User: The target is Excinuclease ABC subunit A from Gammaproteobacteria: MYDAHAAIERGLSEGILDGSVSFYFGDSEHPEVLEKMGPVQSNKKTNAFNKTDAEACEWAFLGAMKALQARAKQAGANAVINIKSNYRNKEVSDNNRFECGAGTLMAGTAIKGTLAKIR
The starting binder is a nanobody: EVQLVESGGGQVETGGSLRLSCQASGSLSSFRLMAWFRQRPGKEREFVATIRIRDDETTYGSSVKGRFTISRDNAKSTVYLQMNSLKPEDTAVYYCYAYSNGDRSWGQGTQVTVSS

Predicted structure:
Amino acid sequence: MYDAHAAIERGLSEGILDGSVSFYFGDSEHPEVLEKMGPVQSNKKTNAFNKTDAEACEWAFLGAMKALQARAKQAGANAVINIKSNYRNKEVSDNNRFECGAGTLMAGTAIKGTLAKIR
Amino acid sequence: EVQLVESGGGQVETGGSLRLSCQASGSLSSFRLMAWFRQRPGKEREFVATIRIRDDETTYGSSVKGRFTISRDNAKSTVYLQMNSLKPEDTAVYYCYAYSNGDRSWGQGTQVTVSS
């Protein structure tokens, strides 16, 4: 399990995430939901060569989060709520962390949640 | 609810300097990251600078690195953006941003206009 919020900090500071979409993990408190706009998920892999497991997993996770951000923007959503890991089709819910698998050559993660417009 | 209020925008000639301020309604220590973003005319909002609250580690967009400096004053609950050697391309609405464990807050923005 890896720190999701530290990865999001990195994504914001690198311009991978643009701050237009809020991300709420597990059952974390969030503003009032005005409209649920359906499920969303993304599975991403990245090269693990010459990277620590944590670095590789962070990049895979940020790739997935960028995809969720793009899907939210396309749908007119401003948030993704109830985010959980779905790595290898096993759902893991944690308010602050994500699951990732790192092998010798590749790291991979799977993230799912609900697109929403929040107040 | 945390509010962020920017100030210090205005009109300046090419080569000039401005300092933007962003005052938070609560302690800065409640955030993980504070940042400045900007939206240039006809463009999407883009990253300018970040400061990590726990240790003051900073990052900058490539177009502003070496010219802009982000800093903070905890006692005043304020984050600053010192903008030097301004260019017409820096003309934008500048937004203060705060991130904490999924939550994010935006300021209302302050206009910076750099004339030729």
């Amino acid at each position: 399990m890896y720190d999701a919020h530290a990865a999001i900090e990195r994504g914001l500071s690198e311009g991978i995430l643009d701050g237009s979409v809020s991300f709420y993990f597990g059952d974390s408190e969030h503003p009032e939901v005005l409209e649920k706009m359906g499920p969303v998920q993304s599975n991403k892999k990245t090269n693990a060569f010459n990277k620590t497991d944590a670095e590789a997993c962070e990049w895979a996770f940020l790739g997935a989060m960028k995809a969720l951000q793009a899907r939210a923007k396309q749908a007119g959503a401003n948030a993704v709520i109830n985010i959980k890991s779905n790595y290898r089709n096993k759902e893991v819910s944690d308010n602050n962390r994500f699951e990732c698998g790192a092998g010798t050559l590749m790291a991979g993660t799977a993230i799912k949640g609900t697109l929403a417009k929040i107040r | 609810e945390v509010q962020l209020v920017e100030s210090g925008g205005g009109q300046v000639e090419t080569g000039g300097s401005l300092r933007l301020s962003c005052q938070a309604s609560g302690s800065l220590s409640s955030f993980r990251l504070m940042a400045w973003f900007r939206q240039r005319p006809g463009k999407e909002r883009e990253f300018v600078a970040t400061i990590r609250i726990r240790d003051d580690e900073t990052t900058y967009g490539s177009s502003v690195k070496g010219r802009f400096t982000i800093s903070r004053d905890n006692a005043k609950s304020t984050v600053y953006l010192q903008m030097n050697s301004l260019k017409p391309e820096d003309t934008a609405v500048y937004y203060c941003y705060a991130y904490s464990n999924g939550d994010r807050s935006w300021g209302q923005g302050t206009q910076v206009t750099v004339s030729s």
All structures here are modelled, so every effect on binding is a prediction rather than a measurement.

For the first trial, numbering each chain sequentially, would swapping the starting binder for its T50->S + T59->P + R104->H variant improve binding?

Model: Yes, a predicted improvement, and this becomes the baseline. In CDR3, H104 keeps the arginine's hydrogen bonds to target S22 and the G19 backbone, gives up the one to S20, and adds packing against G19 and V21. In CDR2, S50 only grazes target S13, while P59 rests on it without threonine's hydrogen bond. The compact histidine ring may fit the target loop more snugly, but the mutations arrive together, so none can take the credit alone.

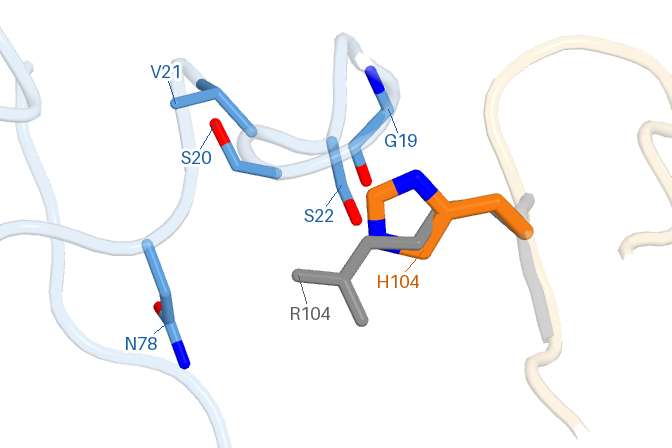
R104->H near target G19, S20, V21 and S22, with the old side chain gray, the new one orange and target residues blue. Dashes in these pictures mark polar contacts in a single prediction; the text counts only contacts that most of the models share.

User: What is the net effect of adding L33->N + H104->Y to the baseline?

Model: A large net loss in predicted binding. In the baseline, L33 of CDR1 lies against target E9, and H104 sits on the target loop from G19 to S22. The variant has no reliable placement, so its new contacts are unknown. Asparagine removes nonpolar surface and tyrosine needs more room than histidine, and either could be responsible.

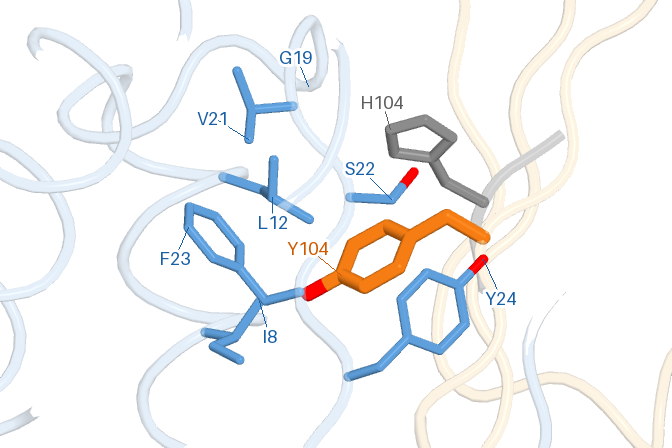
H104->Y with target I8, L12, G19, V21 and S22.

User: Is R32->F + N101->G an upgrade?

Model: No, a steep predicted downgrade. Binder R32 forms salt bridges with target D3 and E9, and both it and N101 touch target H5. Phenylalanine cannot pair with those acids, and glycine removes a side chain while making CDR3 more flexible. The lost charge is a plausible cause, though the variant yields no trustworthy complex to inspect.

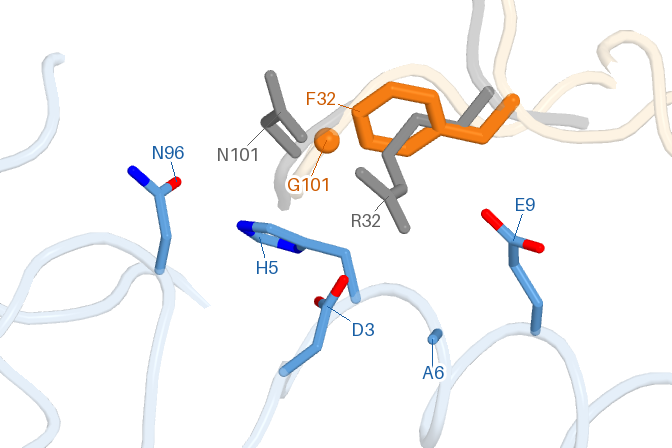
R32->F + N101->G beside target D3, H5, A6 and E9.

User: Quick question: does D103->I make the nanobody bind better?

Model: No, it is predicted to bind far worse. Binder D103, in CDR3, lies against target Y24 and hydrogen bonds to it. With isoleucine, the nanobody finds no convincing position. The branched, nonpolar side chain cannot make that bond and may also favor a different loop shape.

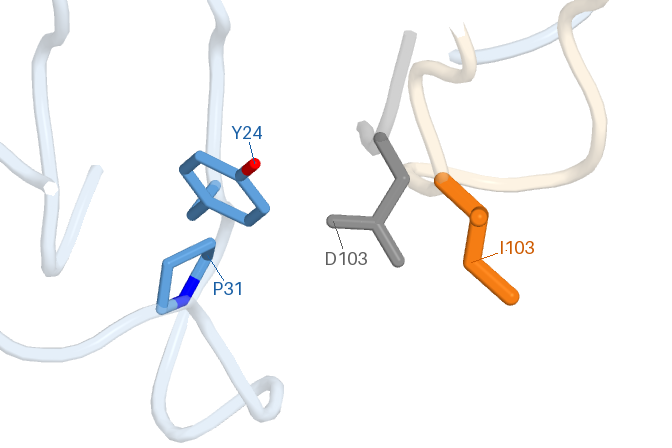
D103->I with target Y24 and P31.

User: True or false: S50->R + P59->Y + D103->Y would cost some binding.

Model: True, binding is predicted to fall. R50 gains a hydrogen bond to target S13, and Y59 takes over proline's packing there. Y103, however, leaves target Y24 for E29, bonding to its backbone. Binder Y97 and H104 both lose packing against target G19, and binder E44 gains a salt bridge to target K73 but approaches the like-charged D18. The new contacts apparently do not repay the disturbance along the target loop.

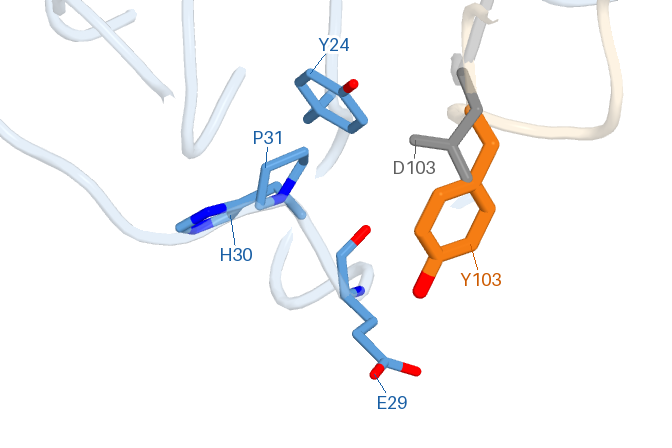
D103->Y among target Y24, E29, H30 and P31.

User: Would replacing the baseline with the R32->N + L33->K + N101->Y variant improve our binder?

Model: No, a major predicted setback, with no dependable binding arrangement. The original residues cover target D3, H5 and E9. Lysine at binder position 33 might seem a good partner for target E9, but it does not rescue a combination that removes R32's charge and puts a bulky ring at 101.

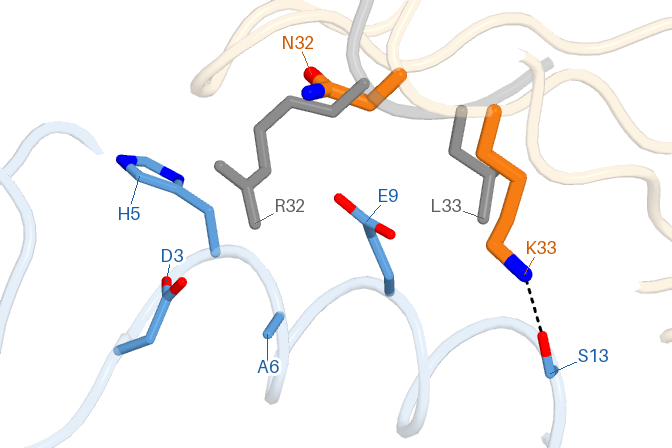
R32->N + L33->K near target D3, H5, E9 and S13.

User: What is the net effect of L33->Y alone?

Model: A net gain in predicted binding, and it joins the baseline. Where leucine touches only target E9, tyrosine also reaches L12 and hydrogen bonds to S13. Its broad ring and polar tip appear to suit a helix face that mixes nonpolar and polar groups. Nearby, binder F37 gains contact with target L12, binder Y99 with target E9, and binder S50 bonds to target S13, although P59 loses its packing there.

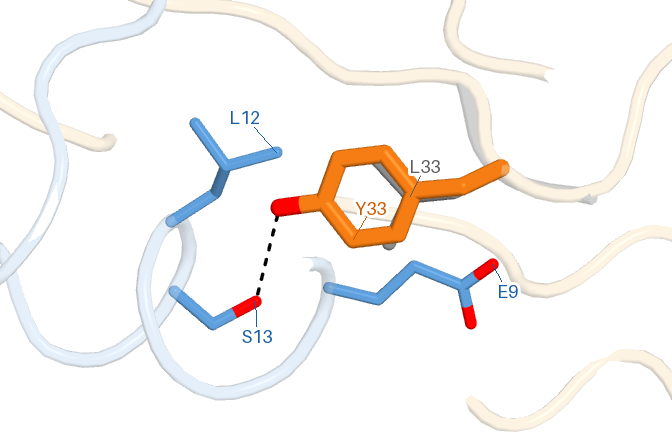
L33->Y against target E9, L12 and S13.

User: Is R52->K + Y99->K + G102->R an upgrade?

Model: No, a severe predicted downgrade that leaves the binding position unresolved. In the baseline, Y99 of CDR3 hydrogen bonds to target H5 and covers H5, I8 and E9, whereas binder R52 and G102 only skim the target. Losing the aromatic ring or forcing arginine into glycine's small space could each hurt, and this trial cannot separate them.

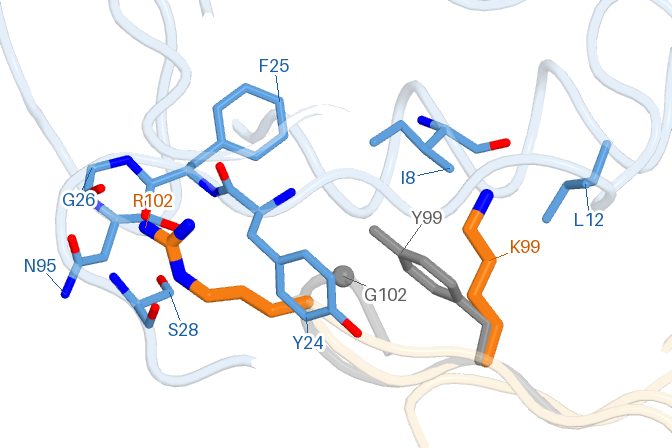
Y99->K + G102->R, overlaid on the earlier design's pose, near target I8, L12, Y24 and F25.

User: Does D103->P make the nanobody bind better?

Model: Yes, predicted binding goes up, and P103 is carried forward. Proline stays against target Y24 without aspartate's hydrogen bond, and binder H104 loses a contact with target S20, so the contacts alone do not explain the gain. Proline may hold CDR3 in a favorable bend. Since the bond is dispensable, the earlier isoleucine result more likely reflects shape.

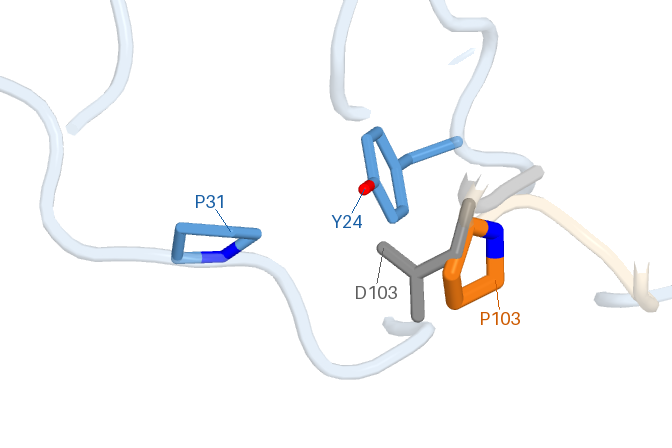
D103->P beside target Y24 and P31.

User: True or false: R32->Y + Y97->R + G102->A would weaken binding.

Model: True, predicted binding drops sharply, and no credible complex emerges. Tyrosine cannot reproduce R32's salt bridges to target D3 and E9. Binder Y97 normally rests on target L12 and G19, an uncharged patch that probably suits arginine poorly, and alanine adds bulk where G102 passes close to the target. Any of these may contribute.

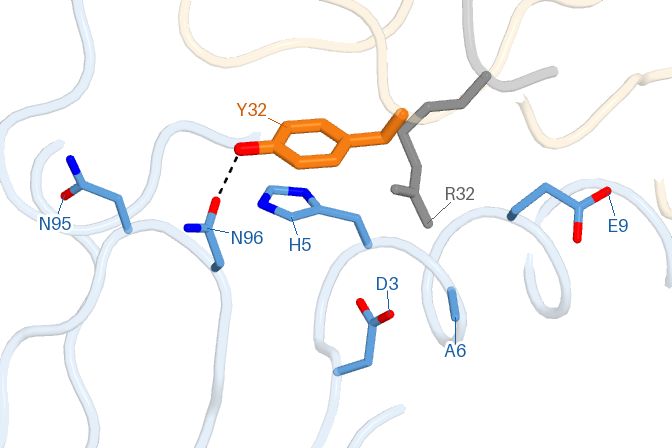
R32->Y with target D3, H5, A6 and E9.

User: Would trading the baseline for R32->A + N101->F + H104->K be an improvement?

Model: No, a large predicted setback. The mutations remove the charge facing target D3 and E9, enlarge the residue beside target H5, and replace the ring on target S22 with a flexible, charged chain. The variant's placement is too uncertain to show new contacts. Losing R32 is a recurring suspect, though always alongside other mutations.

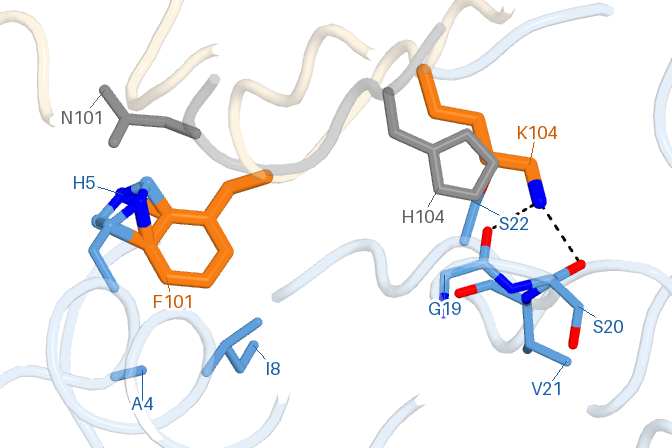
H104->K + N101->F near target H5, I8, G19 and S22.

User: What is the net effect of G102->S on the baseline?

Model: A net loss in predicted binding. Glycine brushes target H5, S22, F23 and Y24, while serine's equally faint contacts are with F23, Y24, S28 and E29. Binder Y33 also loses its bond to the target S13 backbone, and binder Y97 comes off target G19. Even a small side chain here seems to alter how the nanobody sits, perhaps because the loop needs glycine's backbone freedom.

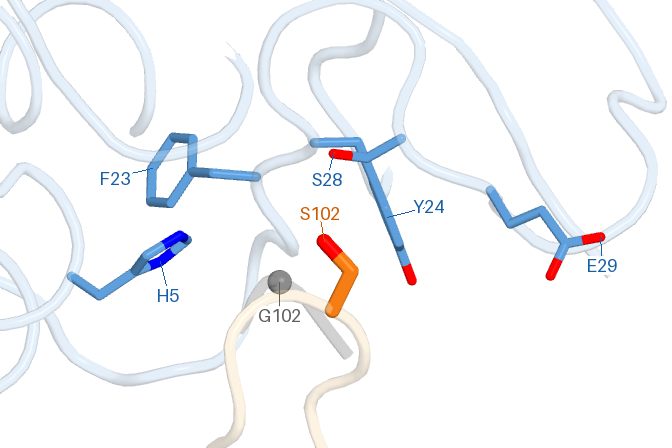
G102->S among target H5, F23, Y24, S28 and E29.

User: Is R32->G + Y33->P + S50->M an upgrade?

Model: No, a large predicted downgrade. G32 loses the salt bridges to target D3 and E9 and hardly reaches E9 at all. P33 still meets target E9 but gives up tyrosine's packing on L12 and hydrogen bonding to S13. M50 trades serine's bond for packing against target L12 and S13, while binder F37 leaves L12. The methionine probably cannot offset so much lost from CDR1.

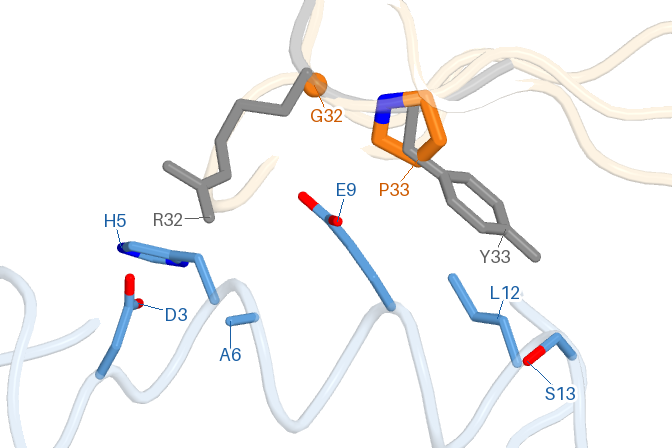
R32->G + Y33->P facing target D3, H5, E9, L12 and S13.

User: Quick question: does P103->V strengthen binding?

Model: No, it is expected to bind much worse. Proline lies against target Y24, but valine keeps no consistent target contact. Binder Y33 again loses its bond to the target S13 backbone, and Y97 its contact with target G19. Valine and isoleucine both branch next to the backbone and favor extended conformations, which may conflict with a bend that aspartate and proline allow.

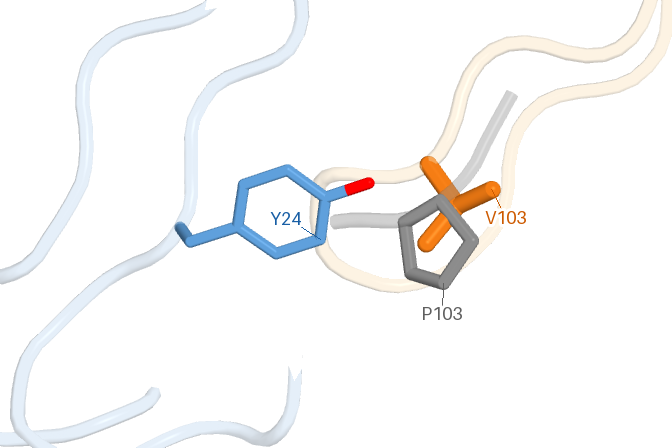
P103->V with target Y24.

User: True or false: R54->S + N101->A would cost the nanobody some binding.

Model: False; it gains predicted binding, and both mutations enter the baseline. Position 54 in CDR2 has no lasting target contact as either residue, and A101 touches target H5 just as asparagine does. The new feature is a salt bridge from binder R52 to target E9. Removing a nearby positive charge may help R52 settle there, or alanine may adjust CDR3, but neither effect is isolated.

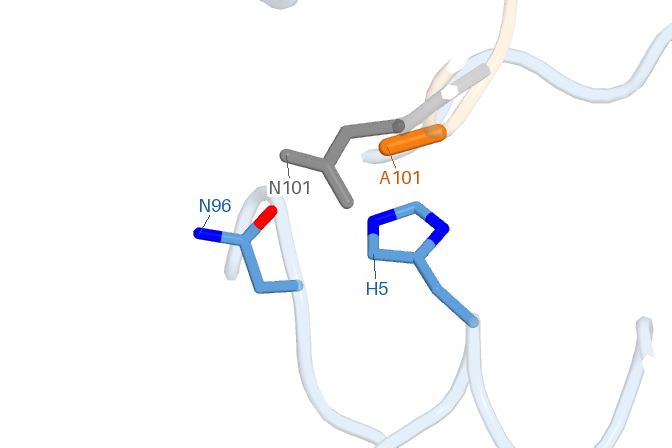
N101->A near target H5 and N96.

User: Would switching to the P59->V variant improve on the baseline?

Model: No, it is predicted to be a lateral change, so P59 stays. Valine makes only glancing contact with target S13, where proline sits more closely. Binder R52 loses its salt bridge to target E9, while binder H104 gains packing on target G19. These shifts may cancel, or each may matter little.

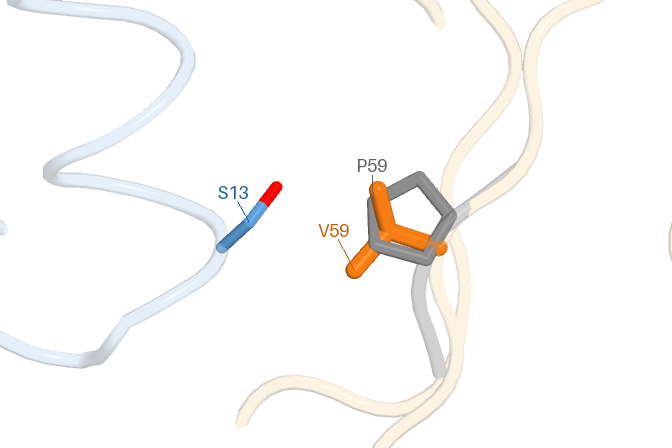
P59->V beside target S13.

User: What is the net effect of Y99->R?

Model: A large net loss in predicted binding, with no well-defined complex. Tyrosine spans target H5, I8 and E9 and hydrogen bonds to H5. Arginine could in principle pair with E9, but it probably cannot replace the ring's fit against the helix. This single mutation also suggests that Y99->K contributes to the earlier combined loss.

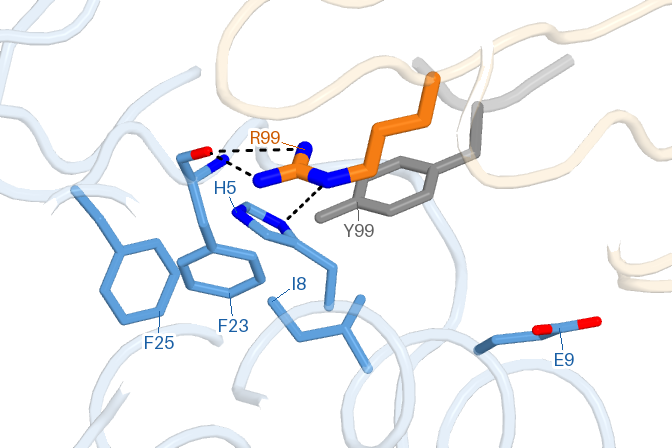
Y99->R with target H5, I8, E9, F23 and F25.

User: Which design is best overall?

Model: The baseline carrying L33->Y + T50->S + R54->S + T59->P + N101->A + D103->P + R104->H is predicted to bind far better than the start, and its interface is modelled with confidence. Its sequence is: EVQLVESGGGQVETGGSLRLSCQASGSLSSFRYMAWFRQRPGKEREFVASIRISDDETPYGSSVKGRFTISRDNAKSTVYLQMNSLKPEDTAVYYCYAYSAGPHSWGQGTQVTVSS

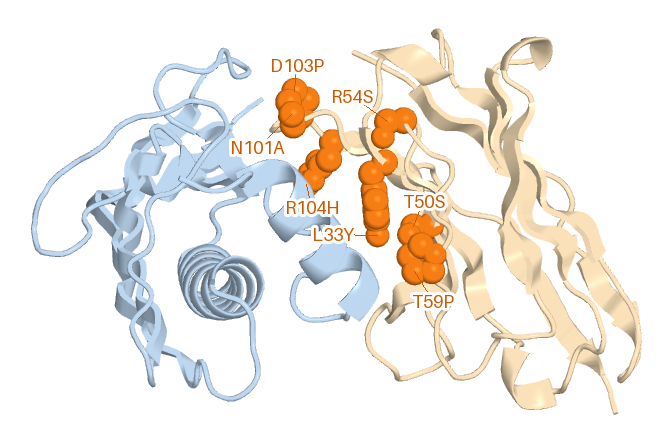
The whole final complex, with the target pale blue, the binder pale orange and side chains that differ from the start as orange spheres.

User: What does this target want from a binder?

Model: Along the target helix from H5 to S13, the predictions favor aromatic rings with polar tips. Binder Y33 and Y99 both combine packing with hydrogen bonding, and single mutations support each. Positive charge facing target D3 and E9 also looks valuable: every variant lacking R32 fares far worse, although each carries other mutations. Binder S50 adds a small polar partner for target S13, while position 59 accepts proline or valine.

Along the target stretch from G19 to Y24, the favored design places the rings of binder Y97 and W106 on G19, and H104 on V21 and S22. CDR3 shape appears to matter here, with glycine preferred at 102 and proline at 103, against target Y24.

The predictions argue against valine or isoleucine at binder position 103, added bulk at 102, and trading Y99 for a positive charge simply because target E9 is nearby.